# Designing a nanobody against a bacterial DUF4041 domain-containing protein

Target, a bacterial DUF4041 domain-containing protein: MLDELADEFGYMQAGMELKKARERTRLMISTRTAATCDYVEAVRSMTAINFVADAFNGKVDTVLTNVKHDNYGTLAQQIKDAYALVNHLGKPFKDARILPEYLQARLEELHWATVAHELKMKEREWTCYI

Starting nanobody, numbered sequentially along the chain: QVQLQESGGGLVQAGDSLRLSCAASGRGFSDHNMGWFRQAPGKEREFVAGILRIDDSTHYADFVKGRFTISRDNVKNTVYLQMNSLKPEDTAVYYCAAKRVVYRRGRIVEKFYWGQGTQVTVSS

In silico complex, binder last:
């Protein structure tokens, strides 16, 4: 299934996109492009960055366990709220904060998780759709 | 696109067994859920049995009551319906169906493909 299906995603393809999104978020953590702070000294900088990243990821990982039918918007708002809260709490630590690119990466992960979930649920509906 | 051709129908006596086959041609057989539907004269087409692509799990209409078994062979691109303990009320045209569900442009789209049907007649 080739070019006329470039914008069609079956369950397997949505699962592959979800896997790609998760790999991207792991790479952003390991390459230190997920969060930042204004500490100059390396140990303090790394500590502050790791703390806000762990706090945000913990909240997002919990949100992702709640994927259900048609709840993308609600969960996306919870992730955005977590982003705002963590960045507010990080201000006293030389503005330790999650970068907007990482927020978008986690929202893309949520998107594909909800798409995959909806595809799986629709595949299990075997009633007549004549 | 997948094309479906049923075979194996015929006239049998109540209590007999019959095996229907559905040969699929075209690309993407293993990307589809496969199923069997039936339609008796004057009635709406109704689900009989289905087999999911993702885990090969099977689903049956309540009236089957363990008498029918669906299976698939991805090497031969064929779906089977083993029908045992046939009853006169099983008389119908049996249709093979393929279903694919995709996400496109923000929407879930269901695509259905149907065979031409094979007649099963069960006399008392």

All structures and binding outcomes here are computational predictions, and none has been measured.

## Trial 1: N33S and F112V

Binder N33, in CDR1, hydrogen-bonds to the backbone of target E123 and rests against W126. F112, in CDR3, has no stable partner.

The pair gives a predicted gain and becomes the working design. S33 still engages both target residues, while V112 packs against target Y129. Binder E110 also loses its unfavorable proximity to target E125. Better packing and less repulsion may both contribute.

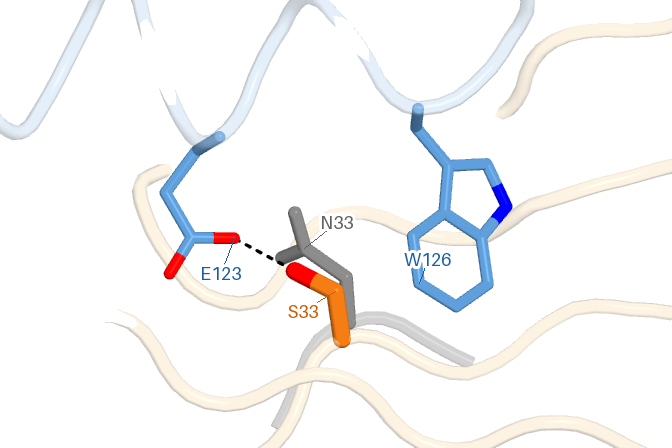
N33S beside target E123 and W126, with the old side chain gray, the new one orange and target residues blue. Dashes in these pictures mark polar contacts in a single prediction; only those that persist from model to model count as bonds in the text.

## Trial 2: R53Y and R105G

Binder R53, in CDR2, only grazes target M12. R105, in CDR3, forms a salt bridge with target D3 and lies against A6.

Another predicted gain follows, and both mutations are kept. Y53 hydrogen-bonds to the backbone of target Y11 and packs against E123, while G105 merely brushes D7. The tyrosine's contacts may outweigh the lost salt bridge, although the mutations are not tested separately.

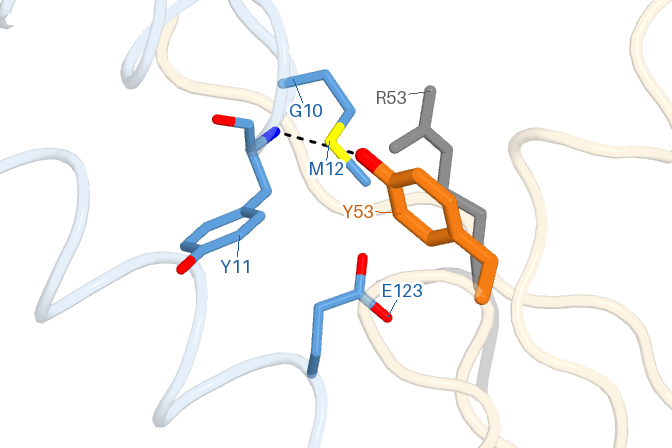
R53Y with target G10, Y11, M12 and E123.

## Trial 3: M34P and Y103S

Binder M34, in CDR1, hardly reaches target W126. Y103, in CDR3, makes a backbone-to-backbone hydrogen bond with target F9 and packs against F9, H111, V115 and L119.

The result is a predicted loss, so the working design stands. S103 keeps the backbone bond but packs only against F9. Serine is probably too small to cover this largely hydrophobic patch, and proline may also strain CDR1.

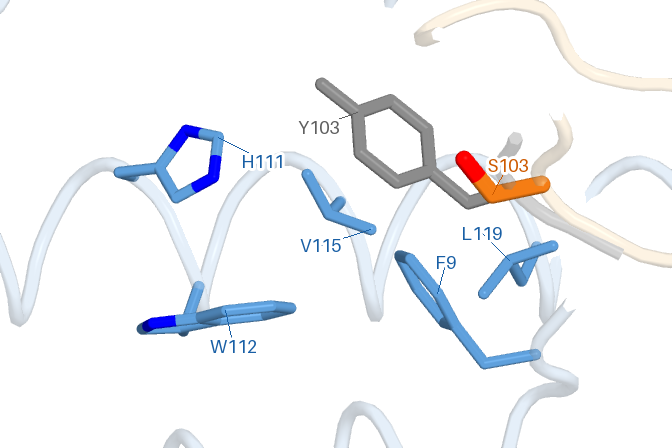
Y103S with target F9, H111, W112, V115 and L119.

## Trial 4: A97D, K99F and Y103R

All three sites are in CDR3. Binder A97 grazes target W126, K99 hydrogen-bonds to the backbone of target K122, E123 and E125, and Y103 covers the patch around F9.

This combination brings a large predicted loss and is discarded. F99 packs against target E123 and W126, but its side chain cannot donate hydrogen bonds. D97 puts a charge against W126. R103 gains a salt bridge with target E118 while losing H111 and L119. Any of these could be costly.

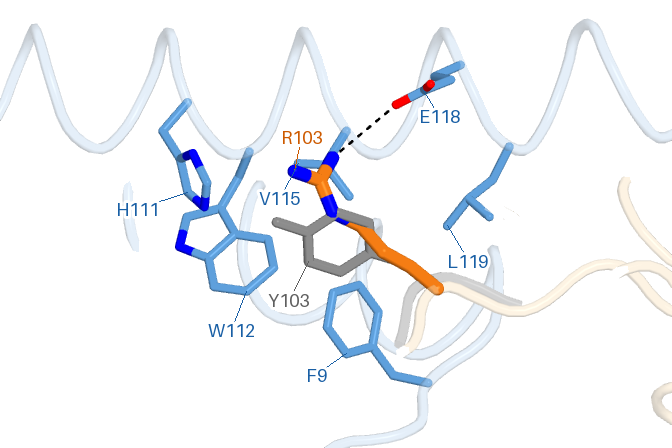
Y103R with target F9, H111, W112, V115, E118 and L119.

## Trial 5: M34V and Y103E

Binder M34 sits at the fringe of target W126, while Y103 spans target F9, H111, V115 and L119.

A predicted loss leaves the working design in place. V34 is as peripheral as methionine. E103 retains the backbone bond but packs only against V115, suggesting that a carboxylate suits this nonpolar surface poorly.

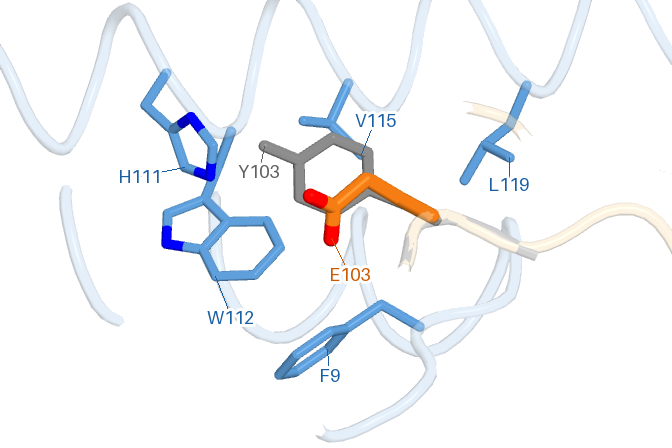
Y103E with target F9, H111, W112, V115 and L119.

## Trial 6: M34V, L52G and V101S

Alongside the peripheral M34, binder L52 in CDR2 packs against target E123 and R124, and V101 in CDR3 against target K122 and E123.

Together the mutations yield a predicted gain and form the new working design. G52 and S101 make little contact themselves, but the backbones of binder Y53 and I54 now hydrogen-bond to target E123. Removing bulk may let CDR2 settle around that glutamate, even though Y53 gives up its bond to target Y11.

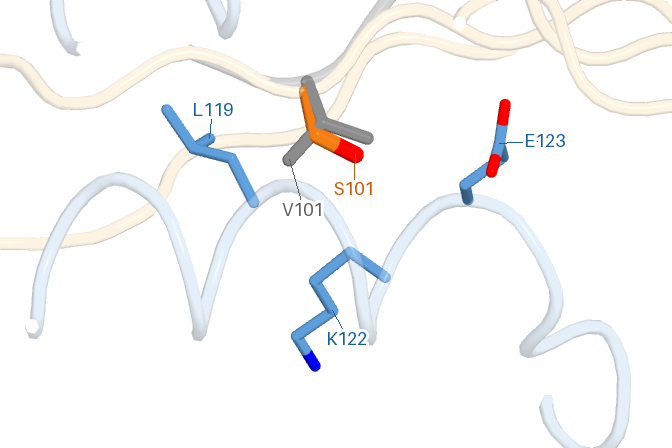
V101S with target L119, K122 and E123.

## Trial 7: S33T and Y103R

Binder S33 bonds to the backbone of target E123. Y103 now packs against target F9, H111, W112 and V115.

The predicted loss is large, and neither mutation is kept. T33 preserves serine's bond. R103 again pairs with target E118 but packs only against V115, so the salt bridge appears to be a poor exchange for aromatic packing.

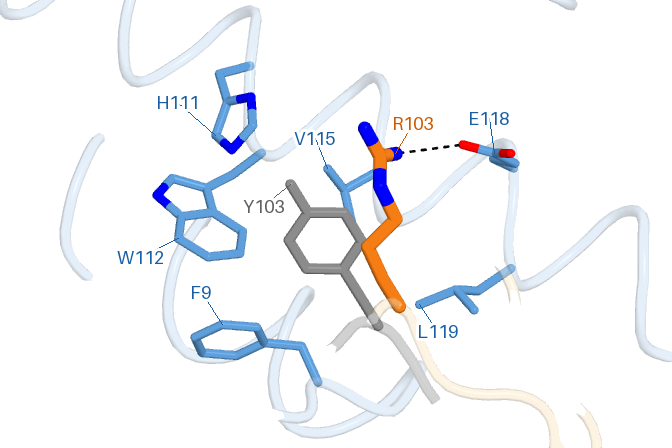
Y103R with target F9, H111, W112, V115, E118 and L119.

## Trial 8: G52A, R100E and V102S

Binder G52 lightly touches target E123. In CDR3, R100 forms a salt bridge with target E8, and V102 packs against E8 and F9.

The set is dropped after a predicted loss. A52 adds no firm contact, E100 has no stable partner, and S102 hydrogen-bonds to E8 but leaves F9. Reversing a charge near the acidic E8 is a plausible cause, as is the reduced packing.

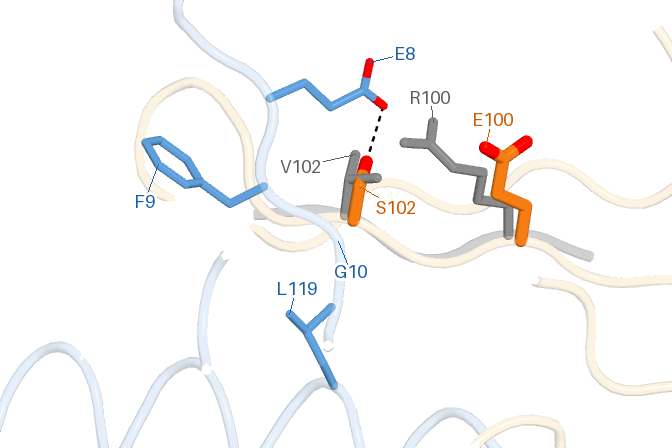
V102S and R100E with target E8, F9, G10 and L119.

## Trial 9: G52L and V112Y

Binder G52 makes only a glancing contact with target E123, while V112 rests against target Y129.

Enlarging both produces a predicted loss, and the working design stays. L52 reaches target T127, but Y112 leaves Y129 and only skims W126. Framework residues R45 and F47 also lose their hold on target Y129 and W126, respectively, suggesting that the added bulk shifts this part of the interface.

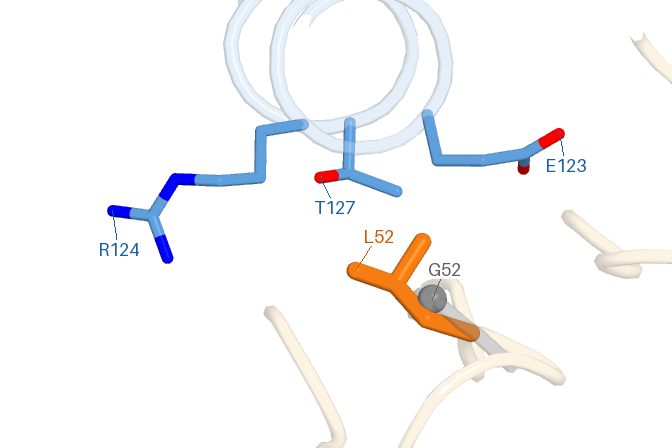
G52L with target E123, R124 and T127.

## Trial 10: V34M and Y53R

Binder V34 scarcely meets target W126. Y53 packs against target Y11 and bonds to E123 through its own backbone.

Restoring these starting residues leads to a predicted loss, so neither is retained. M34 remains peripheral. R53 keeps the backbone bond and packs against E123 but leaves Y11, and binder D55 loses its salt bridge with target K120. Arginine may support this loop less well than a ring does.

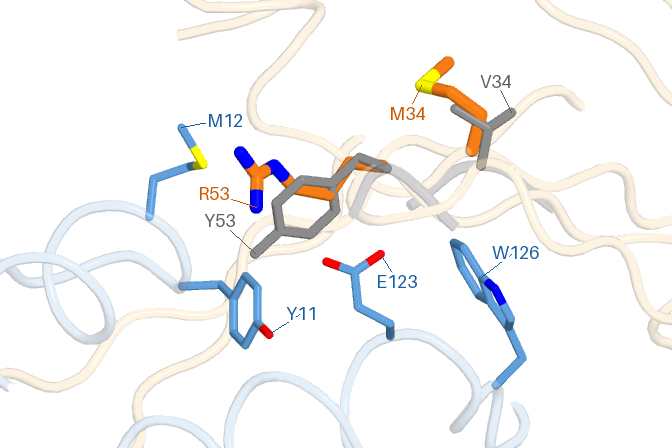
Y53R and V34M with target Y11, M12, E123 and W126.

## Trial 11: S33N and Y53H

Binder S33 and Y53 both hydrogen-bond to target E123, and Y53 also leans on Y11.

Predicted binding is essentially unchanged, and the working design is retained. N33 packs against E123, while H53 keeps the backbone bond without the Y11 contact. A new bond from binder S57 to E123 may compensate. Packing between position 53 and Y11 therefore seems dispensable here.

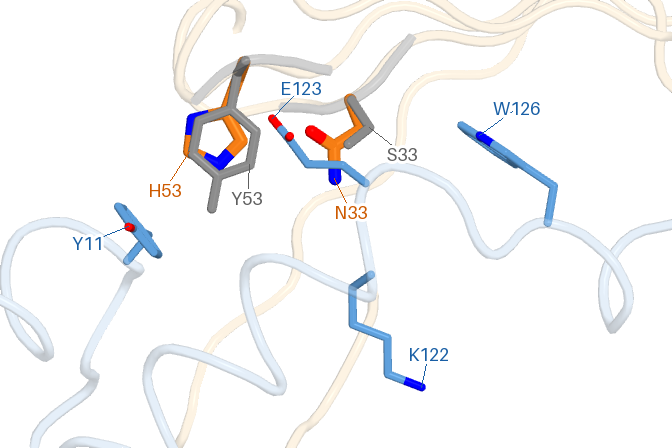
S33N and Y53H with target Y11, K122, E123 and W126.

## Trial 12: V34M and D56G

Binder V34 lies just within reach of target W126, and D56, in CDR2, has no lasting target contact.

There is no appreciable predicted change, so the pair is not adopted. Neither new residue gains a partner. This apparent tolerance of M34 points to Y53R as the likelier cause of the loss in trial 10.

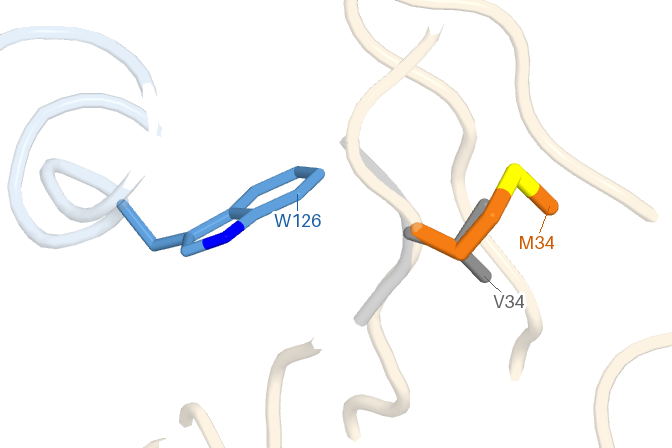
V34M beside target W126.

## Trial 13: S33K and S57W

Binder S33 bonds to the backbone of target E123, while S57, in CDR2, brushes E123 and R124.

These mutations incur a predicted loss and are set aside. K33 bonds to the backbone of target K122 and E125, and W57 packs against R124 and W126. However, binder H59 loses target R124, A97 loses W126, and E110 approaches the like-charged E125. The larger side chains may displace existing contacts.

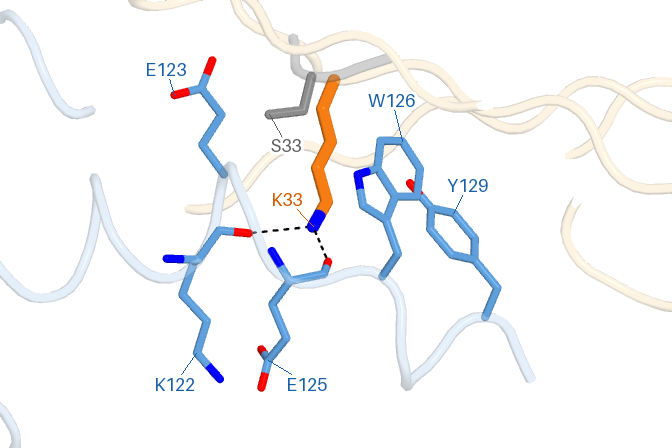
S33K with target K122, E123, E125, W126 and Y129.

## Trial 14: G52A, S57R and Y103H

Binder G52 and S57 sit lightly against target E123, while Y103 covers target F9, H111, W112 and V115.

A large predicted loss rules out the combination. H103 retains only F9 and V115. A52 and R57 both pack against target R124, with R57 bringing positive charges together, and the Y53 and I54 backbone bonds to E123 disappear. Reduced packing, repulsion and a shifted CDR2 could all contribute.

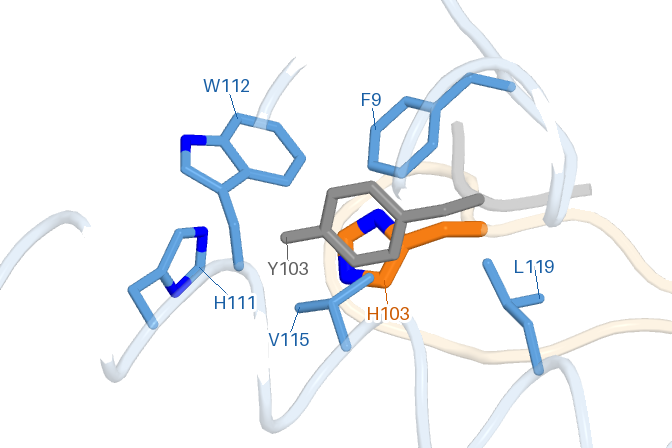
Y103H with target F9, H111, W112, V115 and L119.

## Trial 15: Y53R, A98L and Y103L

Binder Y53 contacts target Y11 and E123, A98 in CDR3 grazes W126, and Y103 occupies the patch around F9.

The outcome is a large predicted loss, and the working design holds. R53 again leaves Y11, and L98 adds no firm contact. L103 keeps F9, W112 and V115 but misses H111. Hydrophobicity alone may not replace tyrosine, although these modest contact changes do not fully explain the size of the loss.

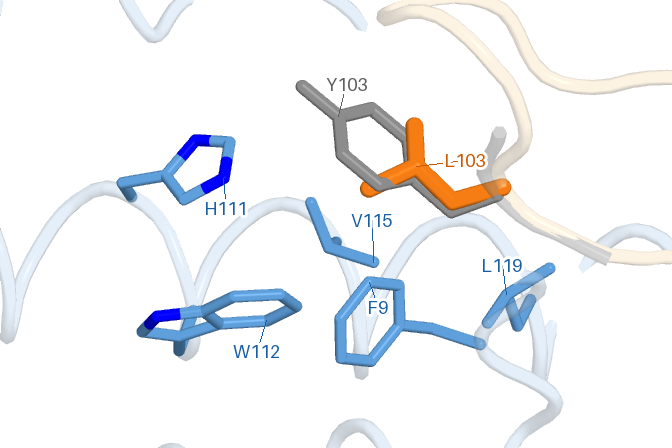
Y103L with target F9, H111, W112, V115 and L119.

## Trial 16: Y103R and I108S

Binder Y103 lies against target F9, H111, W112 and V115. I108, also in CDR3, packs against E118, L119 and K122 on the target helix.

This pair is rejected with a large predicted loss. R103 forms a salt bridge with E118 and reaches L119 but loses H111 and W112. S108 trades its packing for a hydrogen bond to E118. Polar contacts again appear unable to replace the lost packing.

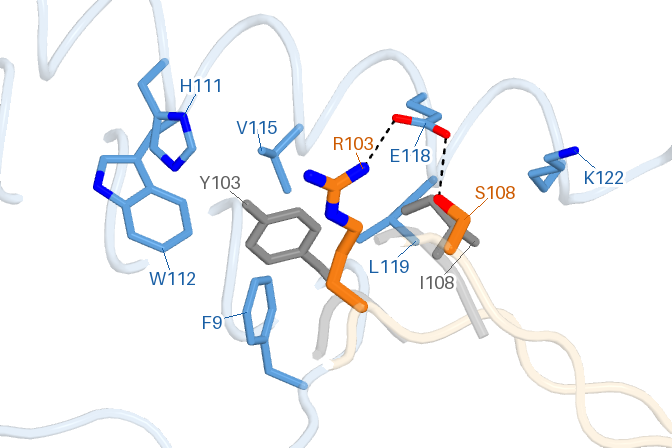
Y103R and I108S with target F9, H111, W112, V115, E118, L119 and K122.

## The resulting design

The best design comes from trial 6 and carries N33S, M34V, L52G, R53Y, V101S, R105G and F112V. It shows a large predicted gain over the start, with a confidently modelled interface.

Final sequence: QVQLQESGGGLVQAGDSLRLSCAASGRGFSDHSVGWFRQAPGKEREFVAGIGYIDDSTHYADFVKGRFTISRDNVKNTVYLQMNSLKPEDTAVYYCAAKRSVYRGGRIVEKVYWGQGTQVTVSS

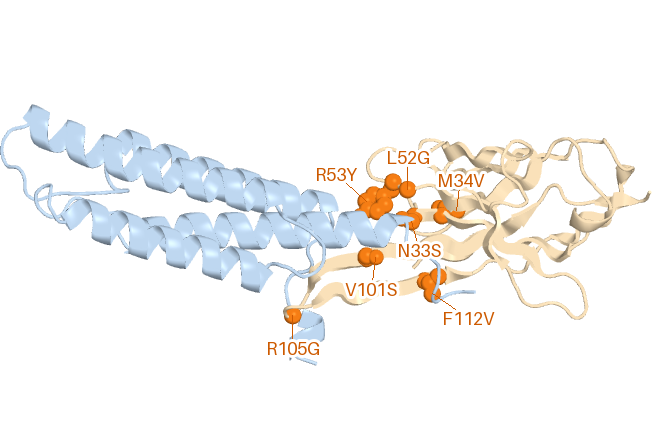
The final complex, with the target pale blue, the binder pale orange and side chains that differ from the start as orange spheres.

## What the predictions favor

The clearest preference is for tyrosine at binder position 103, against target F9, H111, W112 and V115. Every design replacing it shows a predicted loss despite keeping the backbone bond to F9, though each also carries other mutations. Nearby, the predictions favor nonpolar V102 and I108, with positive R100 and R104 facing target E8.

Around target E123, they favor glycine at 52 and a ring at 53, with the backbones of 53 and 54 bonding to the glutamate. Position 33 suits a small polar residue, and K99 supplies hydrogen bonds to the target backbone. Binder F37, F47 and A97 pack against target W126, while compact V112 and W114 meet Y129. Positions 34 and 56 appear tolerant.

The changes to avoid, by these predictions, are added bulk at 52, 57 or 112, like charges facing target E8 or R124, and trading broad packing for a lone salt bridge or hydrogen bond.